# Mutating a nanobody against UPF0102 protein H0V19_06095

The target, UPF0102 protein H0V19_06095 from Actinomycetota: MTSTTNRLGRAGEELAARHLERAGYTIVARNWRVTLEGLRGELDIVARDGDALVFCEVKTRRGATLGDEPLAAVTGSKQRQLRRLVGLYLAREGAGAAEVRFDVVGVSWPAGGGAADLVHLRGAF

The starting nanobody, numbered sequentially along its chain: QVQLVESGGGLVQVGGSLRLSCVVSGSGVGLYLIGWYRQAPGKRREMVADILFGSFIDYAGSVKGRFTISRDNAKKTSYLQMNNVKPEDTGVYYCRLIDRGSYWGQGTQVTVSS

Predicted structure:
């Protein structure tokens, strides 16, 4: 992974976090990682939206759209992995009573520069 | 201390049915990630069925349509209903809970005979 790619990913996640805060979410955790027998991965942003505990996957792209919707970049295999990670999160962090929702935020950085384009899908899967 | 105890294994004829149970004990545990695995002699332990968060269920292709996993959160119990069993379903069946760590039961033997 290149230094430029890392900066764009971090920048995209920061934009997603600020977007969520402006939308009234409270950020609870970012980049929550686990390595456990047969389960390795990361939850990008964990936030509260009222009574809901929201797990937000952030997808960052340069110059290209994520098809018509950022959900297309979150494969079925990834969705299953995220559901396993969320189960572990709830067990470890004591959040078992929360209503859970999965959001996806897509961030596109235009090739010619300028402001990033952001799409937020609530309850994407 | 988290403890998982499987039961319900035994001898079953090809095409028959068997219901396995896994009782989970221990304070503060939820069944968010509970599943069933199996191991035939000389083979790796493989996933049979997992209950994922949100009541989504993942089945191994070899058992899809024949096996059904369920849970009763009040009884802290998971069930594996095995229908139309085949010789290749023979093995030791384990339940697994992922909570703070990974926990396994001791297993229950299922033997499918013709």
């Amino acid at each position: 992974m290149t230094s430029t790619t890392n900066r764009l990913g971090r920048a995209g996640e920061e934009l997603a976090a600020r977007h969520l805060e402006r939308a009234g979410y409270t950020i609870v955790a970012r980049n929550w990682r686990v390595t456990l027998e047969g389960l390795r991965g990361e939850l990008d942003i964990v936030a509260r939206d009222g009574d809901a505990l929201v797990f937000c996957e952030v997808k960052t792209r340069r110059g290209a759209t994520l098809g018509d919707e950022p959900l297309a970049a979150v494969t079925g295999s990834k969705q299953r992995q995220l559901r396993r990670l969320v189960g572990l999160y709830l067990a470890r962090e004591g959040a078992g009573a929360a209503e859970v929702r999965f959001d996806v935020v897509g961030v596109s950085w235009p090739a010619g520069g300028g402001a990033a384009d952001l799409v937020h899908l609530r309850g994407a899967f | 201390q988290v403890q998982l105890v499987e039961s319900g294994g035994g001898l079953v004829q090809v095409g028959g049915s068997l219901r396995l149970s896994c009782v989970v004990s221990g304070s503060g545990v939820g069944l968010y990630l509970i599943g069933w695995y199996r191991q035939a002699p000389g083979k790796r332990r493989e996933m049979v069925a997992d209950i994922l968060f949100g009541s989504f269920i993942d089945y191994a292709g070899s058992v899809k349509g024949r096996f059904t996993i369920s849970r009763d959160n009040a009884k802290k119990t998971s069930y594996l209903q095995m229908n139309n069993v085949k010789p290749e379903d023979t093995g030791v069946y384990y339940c697994r809970l992922i909570d703070r760590g990974s926990y396994w039961g001791q297993g229950t033997q299922v033997t499918v005979s013709s």

All structures and binding effects described here were computed, and none were measured.

## p.Phe56Leu

Grafting p.Phe56Leu onto the starting nanobody loosened its predicted grip on the target. Phe56, in CDR2, had packed against the target's Arg83, and with leucine there the complex could not be modelled reliably. An aromatic ring offers an arginine a broad, flat surface, which the smaller leucine may have failed to replace in this pose. The starting design remained the current lead.

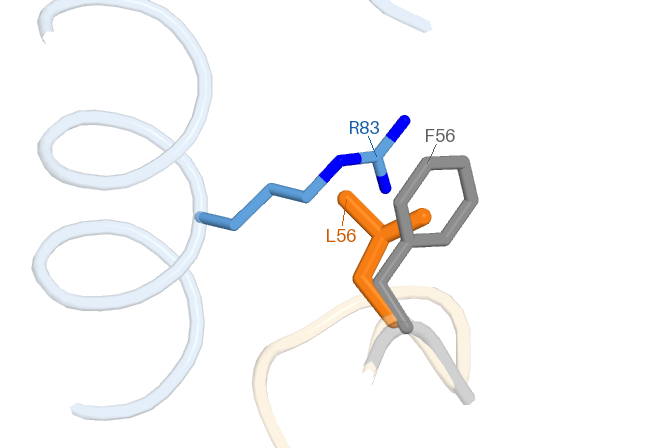
The p.Phe56Leu variant laid onto the earlier pose, with the old side chain in gray, the new one in orange and the target's Arg83 in blue. In every panel, a dashed line is a polar contact in that particular model; the text follows the consensus of the predictions, so the two can differ.

## p.Asp99Ser

The p.Asp99Ser change was about neutral for predicted binding. Asp99, in CDR3, only grazed the target's Leu88 and Ala91, and serine did the same while also brushing Arg92. Neither side chain seemed to contribute much, and the mutation was not kept.

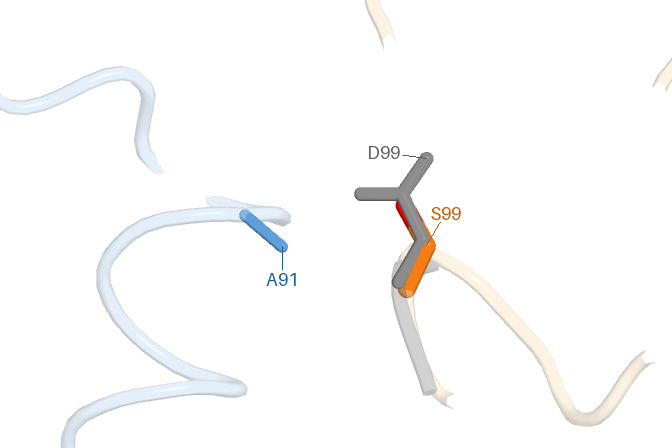
Close-up of p.Asp99Ser beside the target's Ala91.

## p.Phe53Ser

The p.Phe53Ser variant was predicted to bind far more tightly than the current lead. In CDR2, Phe53 had packed against the target's Arg83, Val86, Leu90 and Val100, and made a backbone hydrogen bond with Arg83. Serine gave those up and hydrogen-bonded to the backbone of Ala98 in a target loop.

The nanobody shifted too. Its Tyr32 gained packing on the target's Ala91, its framework Met47 reached Arg80, and its Asp50 switched salt-bridge partners from Arg84 to Arg83. Binder residues Leu33 and Leu52 lost their respective contacts with Gly87 and Arg80. Removing the ring probably let the whole interface settle into a better arrangement. This variant became the current lead.

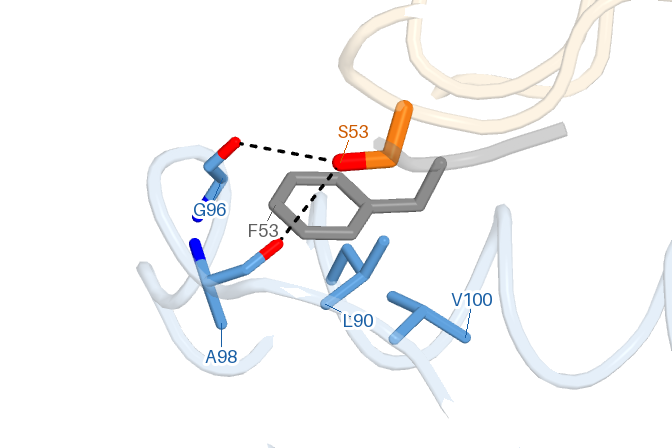
Close-up of p.Phe53Ser with the target's Leu90, Gly96, Ala98 and Val100, the old binder laid onto the new pose.

## p.Gly101Arg

When p.Gly101Arg was applied, the modelled hold on the target weakened sharply. Gly101, in CDR3, had lain at the fringe of the target's Leu36 and Leu88, and the variant yielded no dependable pose. A long, charged side chain may have been hard to accommodate beside those leucines, or the loop may have needed glycine's flexibility. Glycine stayed.

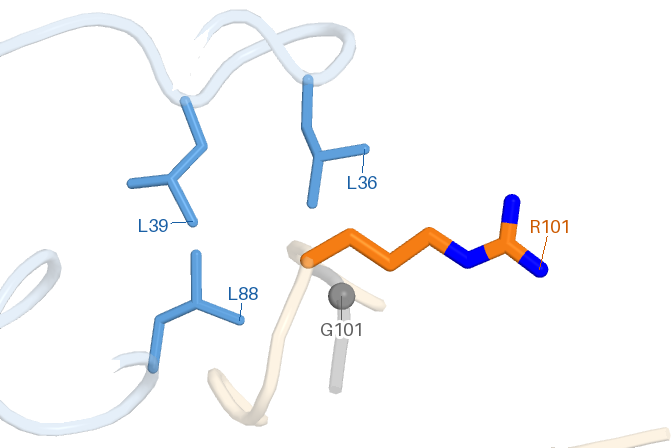
The p.Gly101Arg variant laid onto the earlier pose, near the target's Leu36, Leu39 and Leu88.

## p.Leu52Tyr

Adding p.Leu52Tyr made predicted binding much weaker. Leu52, in CDR2, had nestled against the target's Arg83, Val86 and Phe102, a largely hydrophobic setting that suits leucine. With tyrosine, no convincing complex emerged, perhaps because the longer, rigid side chain did not fit the same space. The current lead was unchanged.

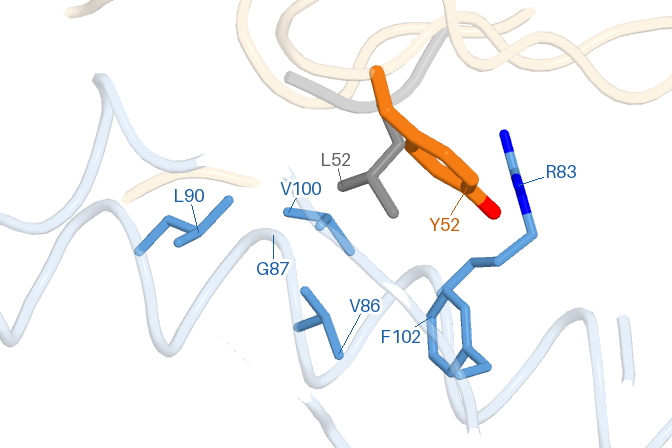
The p.Leu52Tyr variant laid onto the earlier pose, among the target's Arg83, Val86, Gly87, Leu90, Val100 and Phe102.

## p.Tyr59Trp

Grafting p.Tyr59Trp onto the current lead greatly loosened its computed grip. Tyr59, in CDR2, had made only glancing contact with the target's Arg80, yet the tryptophan variant could not be placed with confidence. So marginal a contact does not explain the loss, though the larger ring might have disturbed the nanobody itself. The mutation was dropped.

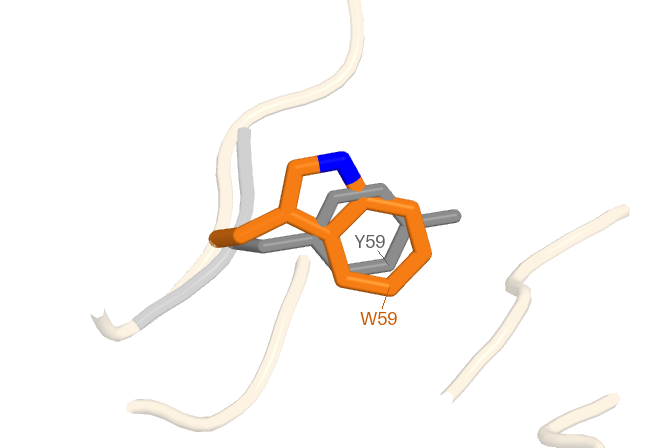
The p.Tyr59Trp variant laid onto the earlier pose, with no target residue close enough to be drawn.

## p.Asp50Ser

The p.Asp50Ser change badly hurt predicted binding. Asp50, in CDR2, had formed a salt bridge with the target's Arg83, which uncharged serine could not reproduce. The nanobody adopted a different pose, with Ser50 only skimming the target's Leu88 and Ala91. The charge pair had probably helped fix the binder's orientation, and aspartate was retained.

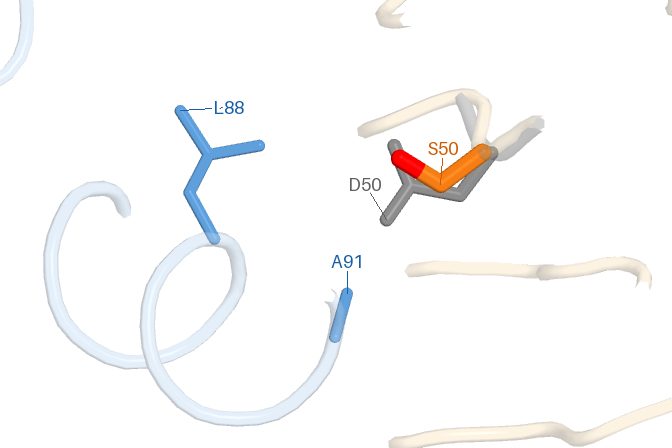
Close-up of p.Asp50Ser with the target's Leu88 and Ala91, the old binder laid onto the new pose.

## p.Ser53Leu

The p.Ser53Leu variant was expected to bind far more loosely than the current lead. Leucine traded serine's hydrogen bond to the target's Ala98 for packing on Arg83, Val86, Leu90, Val100 and Phe102, plus a backbone hydrogen bond with Arg83, much like the original phenylalanine.

Features of the starting pose also returned: the binder's Leu33 met Gly87, Asp50 paired with Arg84, and Leu52 touched Arg80. Meanwhile, its Tyr32 lost the target's Gly87 and Leu90, and its Met47 lost Arg80. A bulky hydrophobic residue at 53 apparently packed well locally while holding the nanobody in a poorer position overall. Serine stayed.

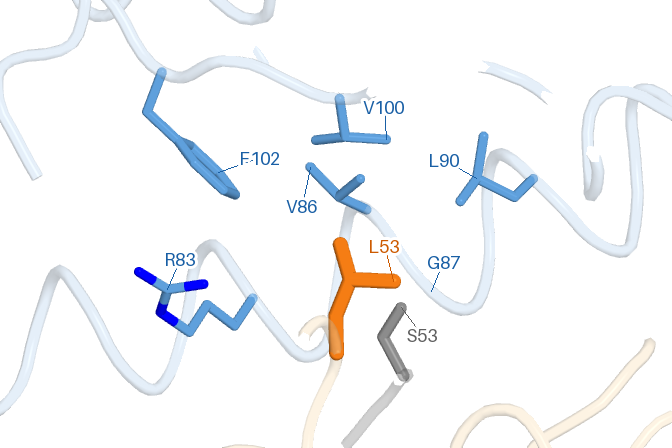
Close-up of p.Ser53Leu with the target's Arg83, Val86, Gly87, Leu90, Val100 and Phe102, the old binder laid onto the new pose.

## p.Ile98Ser

When p.Ile98Ser was applied, predicted binding fell steeply. Ile98, in CDR3, had covered a nonpolar patch formed by the target's Leu39, Gly87 and Leu88. The serine variant had no reliable pose, plausibly because a small polar group could not supply that hydrophobic packing. The mutation was set aside.

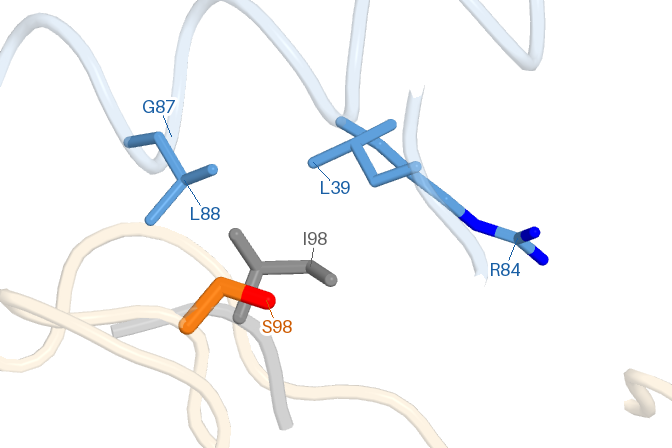
Close-up of p.Ile98Ser with the target's Leu39, Arg84, Gly87 and Leu88.

## p.Arg96Leu

Adding p.Arg96Leu left the modelled binding much weaker. Arg96, in CDR3, had hydrogen-bonded to the backbone of the target's Gly38 while sitting near the like charge of Arg84. Leucine removed that potential repulsion, but it lacked arginine's reach and hydrogen-bond donors, and the binding pose became uncertain. Those features seemed to outweigh the awkward neighbour, and arginine was kept.

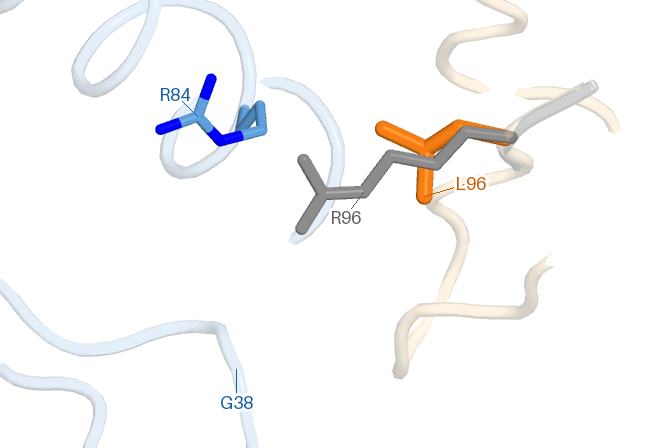
The p.Arg96Leu variant laid onto the earlier pose, near the target's Gly38 and Arg84.

## p.Asp58Glu

Grafting p.Asp58Glu onto the current lead loosened its predicted grip considerably. Asp58, in CDR2, had made a salt bridge with the target's Arg80 and packed on Arg83. Glutamate kept only the packing, the pose shifted, and the binder's Arg96 lost its hydrogen bond to the target's Gly38. The charge was the same, so one extra methylene probably spoiled the geometry. Aspartate stayed.

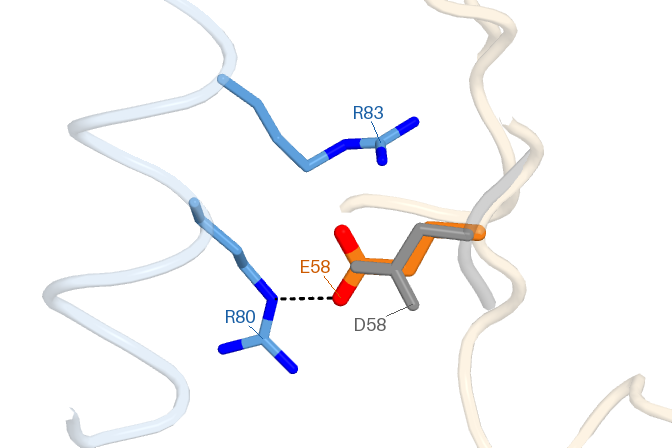
Close-up of p.Asp58Glu with the target's Arg80 and Arg83.

## p.Gly101Glu

The p.Gly101Glu change did heavy damage to computed binding. Like glycine, glutamate only grazed the target's Leu36 and Leu88, so the contacts offered no explanation. Since both charges had now fared badly here, CDR3 may have needed glycine's small size or backbone freedom, although no uncharged replacement was tried. The current lead stood.

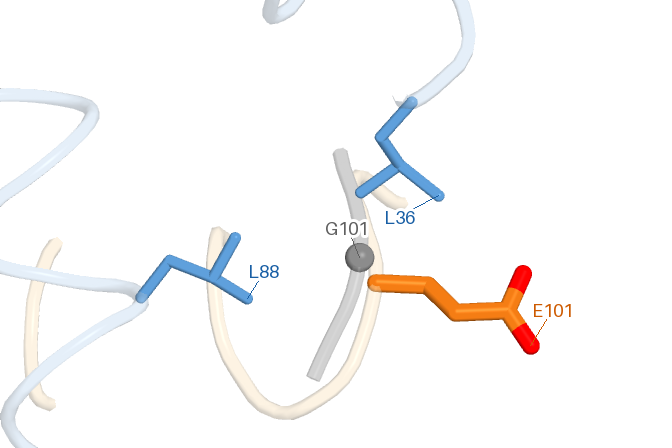
Close-up of p.Gly101Glu beside the target's Leu36 and Leu88.

## p.Ser53Asn

The p.Ser53Asn variant was predicted to bind more tightly than the current lead. Where serine had hydrogen-bonded to the target's Ala98 backbone, asparagine packed on Leu90 and Val100. The gain came even though the binder's Phe56 lost its packing on the target's Phe102, and its Arg96 lost the bond to Gly38.

Asparagine is close to leucine in size, so polarity and shape probably mattered here as well as bulk. It seemed to add packing without the return toward the starting pose seen with leucine. This variant became the current lead.

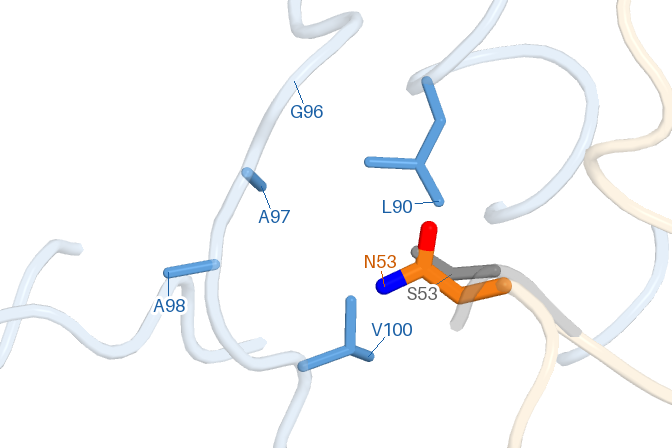
Close-up of p.Ser53Asn with the target's Leu90, Gly96, Ala97, Ala98 and Val100.

## p.Ile98Glu

When p.Ile98Glu was applied, the predicted hold on the target weakened. Isoleucine had packed against the target's Leu39, Arg84, Gly87 and Leu88. Glutamate kept only Arg84, with which it also formed a salt bridge. That pairing may explain why the penalty was milder than serine's on the earlier lead, but it apparently could not repay the lost nonpolar contact. Isoleucine was retained.

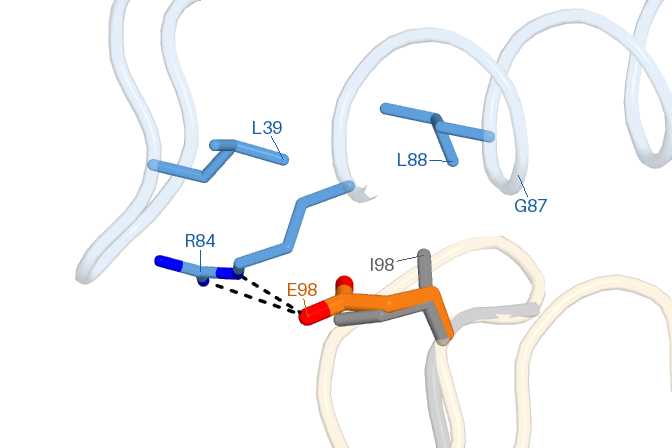
Close-up of p.Ile98Glu with the target's Leu39, Arg84, Gly87 and Leu88.

## p.Leu52Phe

Adding p.Leu52Phe made the expected binding far weaker. Leucine's packing on the target's Arg83, Val86 and Phe102 gave way to a complex that could not be modelled with confidence. Phenylalanine lacks tyrosine's hydroxyl, which suggested that the ring itself was a poor fit. The mutation was not carried forward.

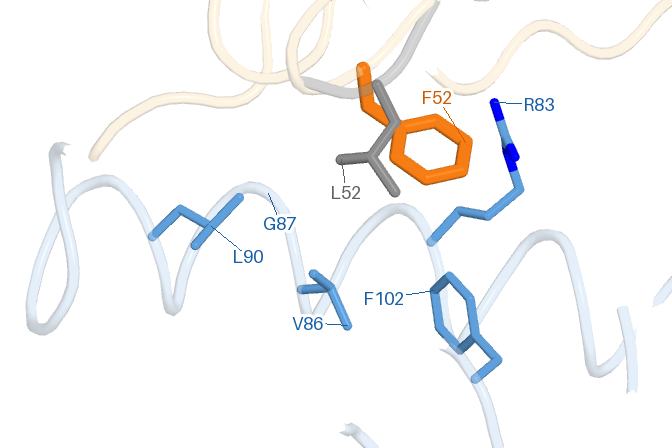
The p.Leu52Phe variant laid onto the earlier pose, among the target's Arg83, Val86, Gly87, Leu90 and Phe102.

## p.Phe56Leu with Asn53 in place

Grafting p.Phe56Leu onto the current lead improved its predicted grip. Phe56 had made a backbone hydrogen bond with the target's Arg83 and packed on Val100. Leucine kept both and added Phe102, while the binder's Asn53 gained a hydrogen bond to the backbone of the target's Gly96.

The same mutation had been unfavourable in the starting design, where residue 56 packed only on Arg83. It now faced hydrophobic residues on the target's strand, where a branched aliphatic side chain probably fitted better than a ring. This variant became the current lead.

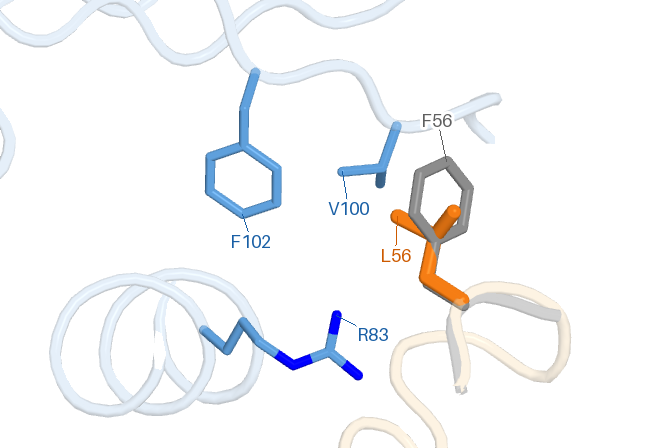
Close-up of p.Phe56Leu with the target's Arg83, Val100 and Phe102.

## p.Asp50Gly

The p.Asp50Gly change severely hurt modelled binding. The salt bridge to the target's Arg83 disappeared, glycine made no lasting contact, and the nanobody took up a different pose. This echoed the serine result and strengthened the inference that the carboxylate anchored the binder. Aspartate stayed.

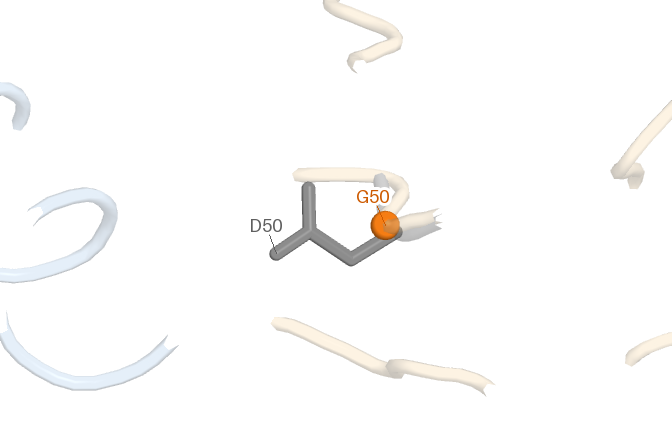
Close-up of p.Asp50Gly, the old binder laid onto the new pose, with no target residue close enough to be drawn.

## p.Leu52Ile

The p.Leu52Ile variant was predicted to bind far more loosely than the current lead. Leucine had again packed on the target's Arg83, Val86 and Phe102, whereas isoleucine gave no trustworthy pose. The two are equal in size, but isoleucine branches closer to the backbone. Together with the aromatic variants, this pointed to a site selective for shape. Leucine was kept.

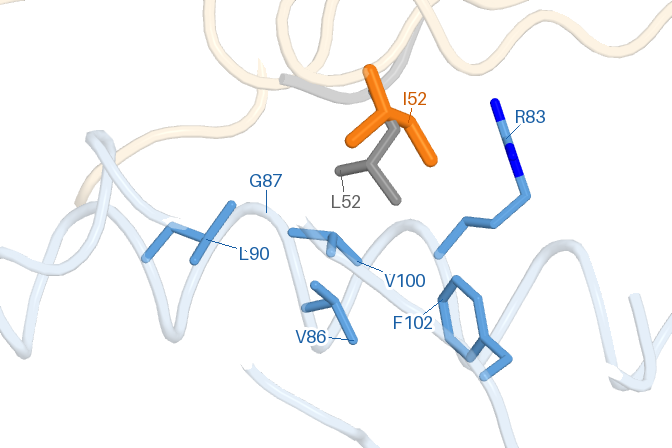
The p.Leu52Ile variant laid onto the earlier pose, among the target's Arg83, Val86, Gly87, Leu90, Val100 and Phe102.

## The final design

The best design carried p.Phe53Asn + p.Phe56Leu, with position 53 reached by way of serine. It was predicted to bind far better than the starting nanobody, and its interface was modelled with confidence.

Its sequence: QVQLVESGGGLVQVGGSLRLSCVVSGSGVGLYLIGWYRQAPGKRREMVADILNGSLIDYAGSVKGRFTISRDNAKKTSYLQMNNVKPEDTGVYYCRLIDRGSYWGQGTQVTVSS

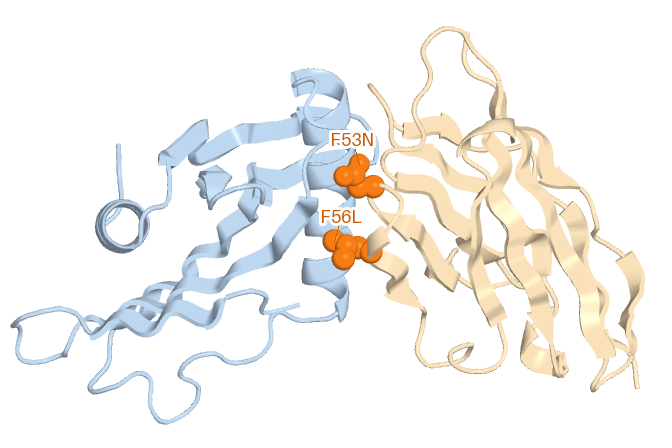
The whole final complex, with the target in pale blue, the binder in pale orange and the side chains of p.Phe53Asn + p.Phe56Leu as orange spheres.

## What this target wants from a binder

The predictions favoured a binder that gripped the target's helical stretch from Arg80 to Ala91 and its neighbouring loops and strands. In CDR2, they called for aspartate at 50 to pair with the target's Arg83, and leucine at 52 against Arg83, Val86 and Phe102. Position 53 did best with a compact polar residue: in the final model, asparagine packed on the target's Leu90 and Val100 and hydrogen-bonded to the backbones of Gly96 and Ala98. With that in place, leucine suited position 56.

In CDR3, the predictions favoured hydrophobic Ile98 over the target's Leu39, Gly87 and Leu88, Arg96 reaching the Gly38 backbone, and glycine at 101. The binder's Tyr32, Leu33, Met47, Arg100 and Ser102 added packing but were never varied, while position 99 tolerated serine.

The models argued against large hydrophobic residues at binder position 53, rings or isoleucine at 52, loss of the acid at 50, polar residues at 98, leucine at 96 and charges at 101. Even the conservative swaps to glutamate at 58 and tryptophan at 59 were costly. Overall, they favoured side chains that fitted the pose of the whole nanobody, so a mutation rejected in one pose could be worth trying again in another.